Biochemist: A lone tyrosine stands among the aliphatic and polar side chains of this site on the small ribosomal subunit protein bS16c. The target reads: MVKLRLKRYGRKQQPSYRIVAMDSRSKRDGKAIEELGFYNPITNETRIDIAKILKRLKQGAQTTRTVKNILNEAQIIAKENS

The starting minibinder, 79 residues long, reads: HLKEMLAQAIRDYEQIQRNIPRVKRLIRMAEGFYAADPEDDANMIIVQILKTIGKQQEANLIRLGKKIKRLKRLVAAHQ

Predicted structure:
């Protein structure tokens, strides 16, 4: 199945990240199916396709019932205010 | 027409006011999951999604506040 990974860029103590979808059977340095976003925690620069990420998270094996509830509430909030 | 538009804008504003603490609570919960299992990339991704939604809610609150001020002036001018 598909899982989400953070591909790390930058130097030690200066990380930036790409959020990607990958096949769960792929090696960790394998090819991404889809790029979903970018996040730099130092500058707080964020470019995220929230709808695609939420869809993939619900399809991934790493979600629990509590995480699903968080995602569902967040999705409702995002839809209420377009 | 104008009074109805104003009433709807006020209801939307009040909904966003309620949503902001809801999102902040979700952020704290997700940060707890990240702290408990930082090796799972999904936990950090969830935190960033929720923070982005929170920023969107705060921006919408500002936009609607300006809209409400404008509509109140228009309603007063048509009385």
């Amino acid at each position: 199945m598909v899982k989400l990974r953070l591909k790390r860029y930058g130097r030690k103590q200066q990380p930036s990240y790409r959020i990607v979808a990958m096949d769960s059977r792929s090696k960790r340095d394998g090819k991404a199916i889809e790029e979903l976003g970018f996040y730099n925690p130092i500058t707080n620069e964020t470019r995220i396709d929230i709808a695609k990420i939420l869809k993939r998270l619900k399809q991934g094996a790493q979600t629990t019932r509590t995480v699903k509830n968080i995602l569902n509430e967040a999705q409702i909030i995002a839809k209420e205010n377009s | 027409h104008l009074k109805e538009m104003l009433a709807q804008a006020i209801r939307d504003y009040e909904q966003i006011q309620r949503n902001i603490p809801r999102v902040k609570r979700l952020i704290r919960m997700a940060e707890g999951f990240y702290a408990a299992d930082p090796e799972d990339d999904a936990n950090m991704i969830i935190v960033q999604i929720l923070k982005t939604i929170g920023k969107q809610q705060e921006a919408n609150l500002i936009r609607l506040g300006k809209k409400i001020k404008r509509l109140k002036r228009l309603v007063a001018a048509h009385q």

Structural biologist: Two binder helices lie against the target's helices and strands. Every structure and outcome here is computed, and none rests on measurement.

Biochemist: The first candidate is M29→V, where binder helix 1 touches target I70. What happens?

Structural biologist: The rank holds steady, so the start remains the running best. Valine also reaches I70, which suggests methionine's length is unnecessary.

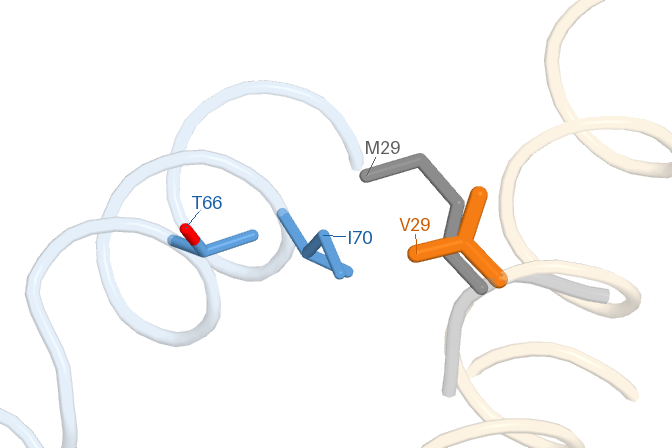
M29→V beside target T66 and I70, with the old side chain gray, the new one orange and target residues blue. Dashes in these pictures mark polar contacts in a single prediction; the text follows the consensus of the predictions, so the two can differ.

Biochemist: And Q15→S? That helix 1 glutamine only grazes target E80.

Structural biologist: Computed binding is essentially unchanged, and glutamine stays. Serine just brushes target E80 and N81.

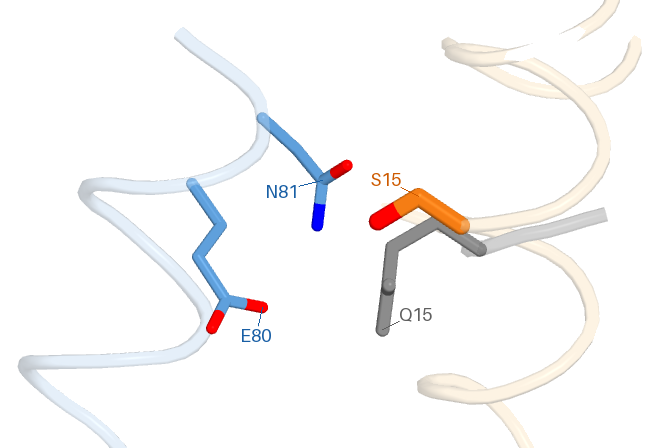
Q15→S near target E80 and N81.

Biochemist: What about Q15→E with F33→Y, whose original ring rests against target T66, V67 and I70?

Structural biologist: The pair ranks about level and is set aside. Tyrosine keeps those contacts, while glutamate puts a like charge near target E80. Binder R22 loses its salt bridge to E80, and binder I53 gains target A78.

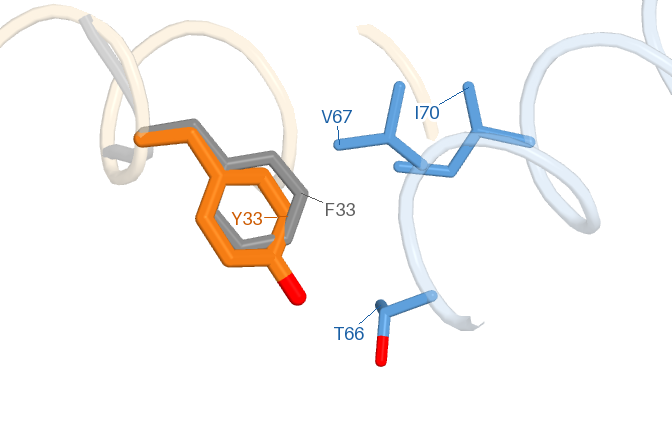
F33→Y with target T66, V67 and I70.

Biochemist: Next come N19→H and L26→N in helix 1. The asparagine touches target I77 and hydrogen-bonds to E80; the leucine lies against target I70, E73 and A74.

Structural biologist: This candidate ranks worse. The binder cannot be placed reliably, so contacts offer no explanation, and neither change can be singled out.

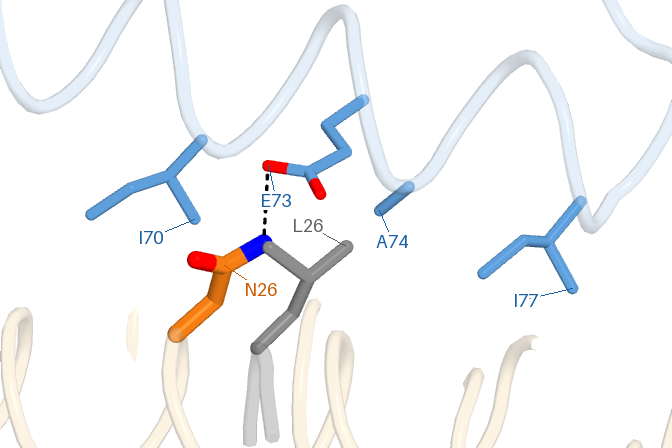
L26→N with target I70, E73, A74 and I77.

Biochemist: In helix 2, binder Q57 contacts target I77 and hydrogen-bonds to N81. How does Q57→K fare?

Structural biologist: It is predicted to boost binding and becomes the running best. Lysine still touches target I77 and hydrogen-bonds to the backbone of I77 and E80. Its positive charge probably suits the carbonyls exposed where that helix ends.

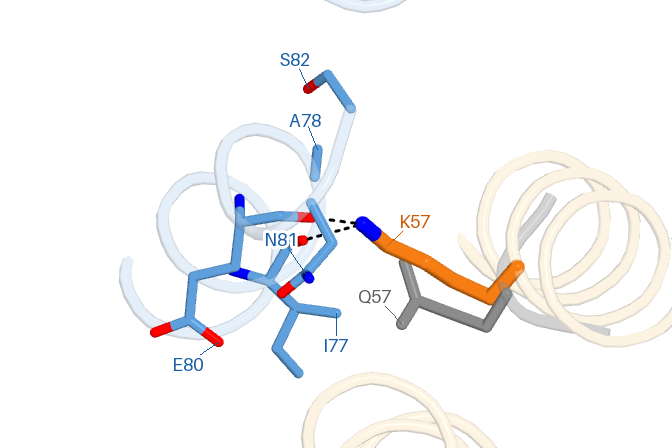
Q57→K among target I77, A78, E80 and N81.

Biochemist: Binder Q48, also in helix 2, leans on that tyrosine, target Y39. What does Q48→I do?

Structural biologist: Computed binding goes up sharply, and the change is carried forward. Isoleucine keeps Y39 and adds target L6. A branched hydrocarbon plausibly fits this nonpolar strand surface better than an amide, which gives up water when buried.

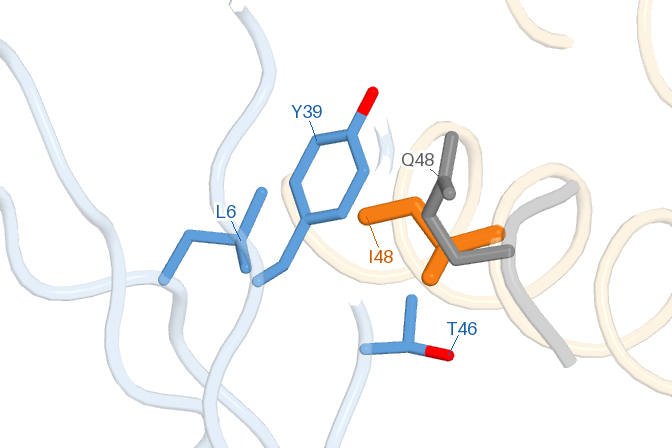
Q48→I with target L6, Y39 and T46.

Biochemist: Suppose A42→M comes with K57→W. The helix 2 alanine scarcely reaches target L57, and the lysine holds those backbone bonds.

Structural biologist: The calculation strongly disfavors the pair. Methionine meets target L4 and V67, and tryptophan covers target I77, A78 and N81, but the backbone bonds vanish. That loss may outweigh the added packing, though the two changes are confounded.

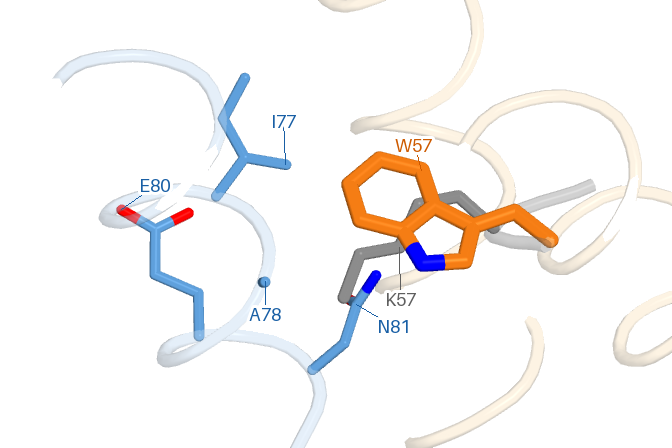
K57→W with target I77, A78, E80 and N81.

Biochemist: How about D12→N with D41→N? Binder D12 skims target N81. Binder D41 touches target R5 and L6, hydrogen-bonds to the L6 backbone and forms a salt bridge with R28.

Structural biologist: The modelled interface deteriorates greatly. Binder N12 gains a hydrogen bond with target N81, but binder N41 retains only the L6 backbone bond. Losing a negative charge near two arginines may be costly, although D12→N could contribute.

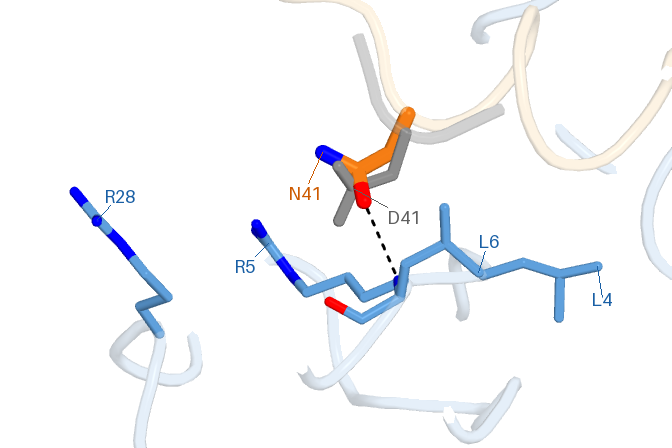
D41→N near target L4, R5, L6 and R28.

Biochemist: And K57→W alone, replacing the lysine bonded to target I77 and E80?

Structural biologist: It ranks far worse than the running best. The ring touches target I77 and N81 without making the backbone bonds. Tryptophan thus suffices for a large drop, supporting the idea that this spot prefers a flexible hydrogen-bond donor.

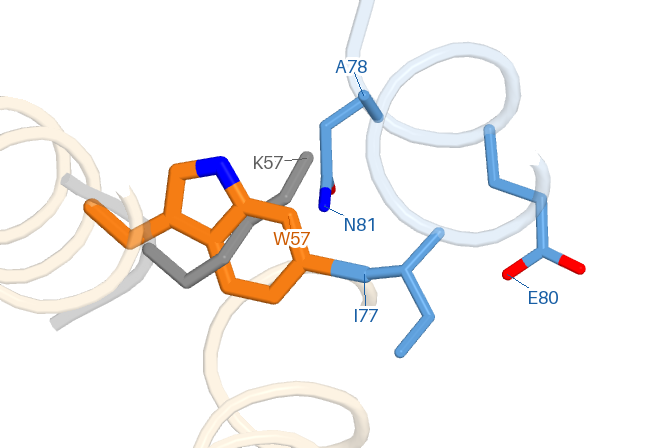
K57→W beside target I77, A78, E80 and N81.

Biochemist: Take I45→F with I46→M in helix 2. Binder I45 sits against target L4, R5, L6 and I19, and binder I46 against target L71.

Structural biologist: Computed binding goes down steeply. Phenylalanine adds target L57 and methionine adds target I70, yet binder D41 loses its hold on target R5 and L6. The new side chains may dislodge that anchor, though their separate effects are unknown.

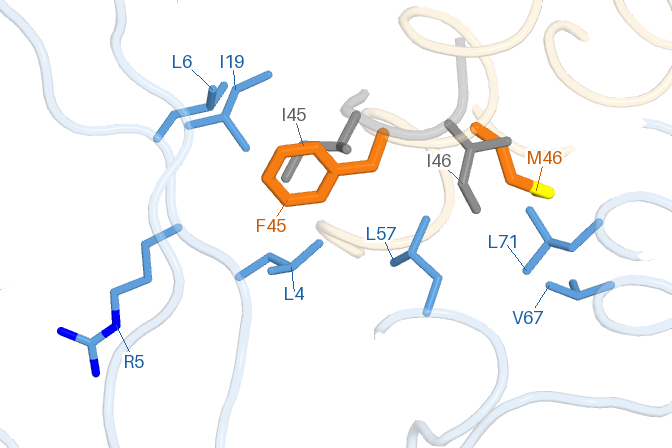
I45→F and I46→M among target L4, R5, L6, I19, L57 and L71.

Biochemist: What of L26→I with I53→V? Binder L26 spans target I70, E73 and A74, while binder I53, in helix 2, contacts target I50 and A78.

Structural biologist: Together they are predicted to diminish binding. Valine keeps both partners, whereas isoleucine loses target E73. Either altered branching or the smaller valine could loosen the fit.

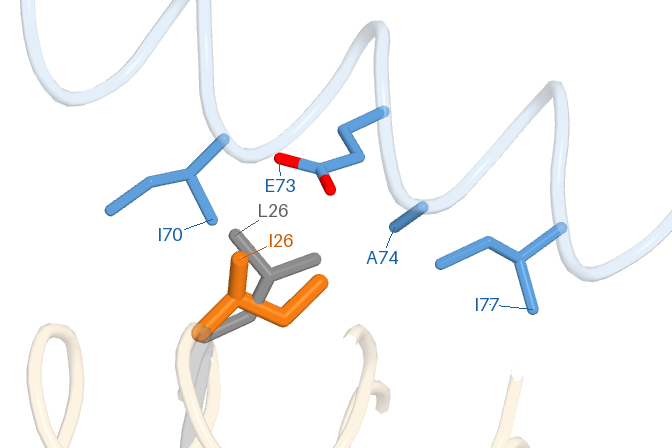
L26→I with target I70, E73, A74 and I77.

Biochemist: And I53→M alone, at that same contact with target I50 and A78?

Structural biologist: It is disfavored by the calculation. Methionine additionally reaches target A74 and I77, but binder K57 stops packing against I77. Perhaps the longer chain competes with the lysine for room.

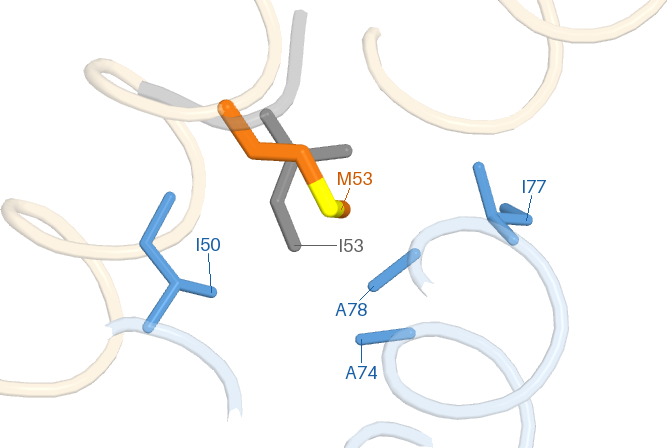
I53→M among target I50, A74, I77 and A78.

Biochemist: How does L26→T compare with the leucine lying across target I70, E73 and A74?

Structural biologist: The modelled interface deteriorates markedly. Threonine retains only E73. Short and polar, it seems unable to cover the nonpolar helix face, which fits the poorer ranks of both earlier candidates that replace this leucine.

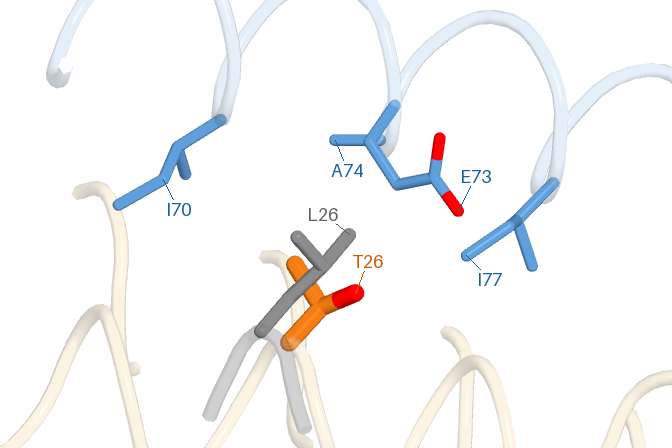
L26→T beside target I70, E73, A74 and I77.

Biochemist: Consider F33→I with I49→L. Binder F33 contacts target T66, V67 and I70; binder I49, in helix 2, nestles among target I48, I50, I53 and L54.

Structural biologist: This pair ranks better, and both changes enter the running best. Isoleucine only grazes the ring's former partners, and leucine keeps target I50, I53 and L54 while losing I48. The contacts don't explain the gain, and neither change can take sole credit.

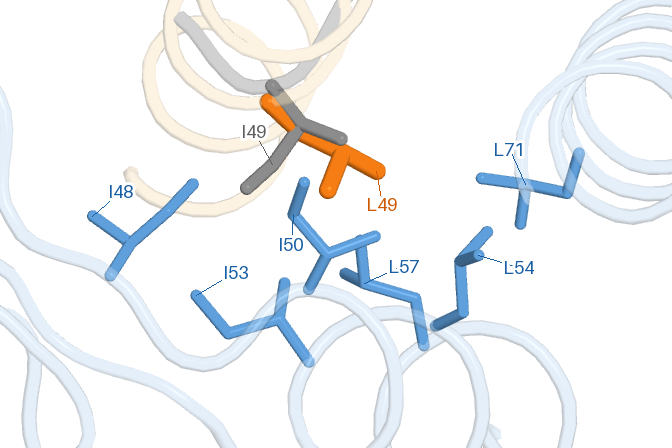
I49→L among target I48, I50, I53 and L54.

Biochemist: Binder K55, in helix 2, hydrogen-bonds to the backbone of target N44. What follows from K55→Y?

Structural biologist: Predicted binding hardly moves, so lysine stays. Tyrosine gives up the bond, but binder I48 gains target T46 and binder L49 gains target I48, possibly compensating.

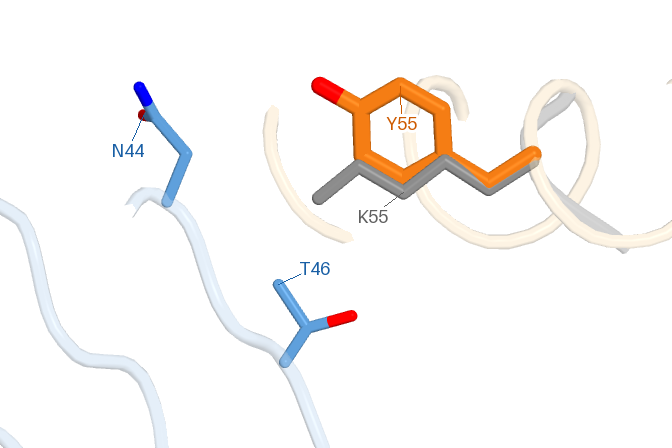
K55→Y near target N44 and T46.

Biochemist: And A42→E, at the alanine just within reach of target L57?

Structural biologist: It ranks about the same and is not kept. Glutamate touches target L4 and L57 and hydrogen-bonds to the L4 backbone. The cost of partly burying a charge may cancel those gains.

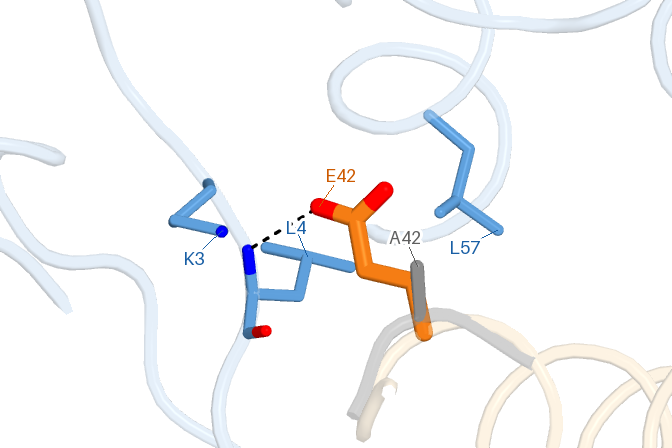
A42→E with target K3, L4 and L57.

Biochemist: Which design ranks best overall?

Structural biologist: The one carrying F33→I, Q48→I, I49→L and Q57→K, which ranks far better than the start: HLKEMLAQAIRDYEQIQRNIPRVKRLIRMAEGIYAADPEDDANMIIVILLKTIGKQKEANLIRLGKKIKRLKRLVAAHQ

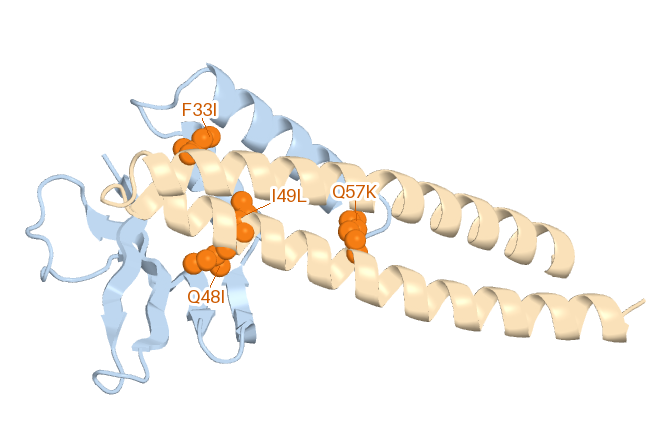
The whole final complex, with the target pale blue, the binder pale orange and side chains that differ from the start as orange spheres.

Biochemist: So what does this target want from a binder?

Structural biologist: The predictions favor a medium-sized aliphatic core. Binder I45 and I48 cover the strand surface around target L6, I19 and Y39, while binder L26, L49 and I53 meet the target's helices. The support for leucine at binder position 49 comes only alongside isoleucine at 33.

Around that core, they favor polar anchors: binder K57 at the backbone of target I77 and E80, and probably binder D41 beside target R5 and L6. Binder R22 and R25 also form modelled salt bridges with target E73, though no candidate replaces them.

They argue against a short polar residue at binder position 26, methionine at 53, tryptophan at 57, and the pairs I45→F with I46→M and D12→N with D41→N. Extra contacts alone are a poor guide: computed binding often falls when a larger side chain gains neighbours at an anchor's expense.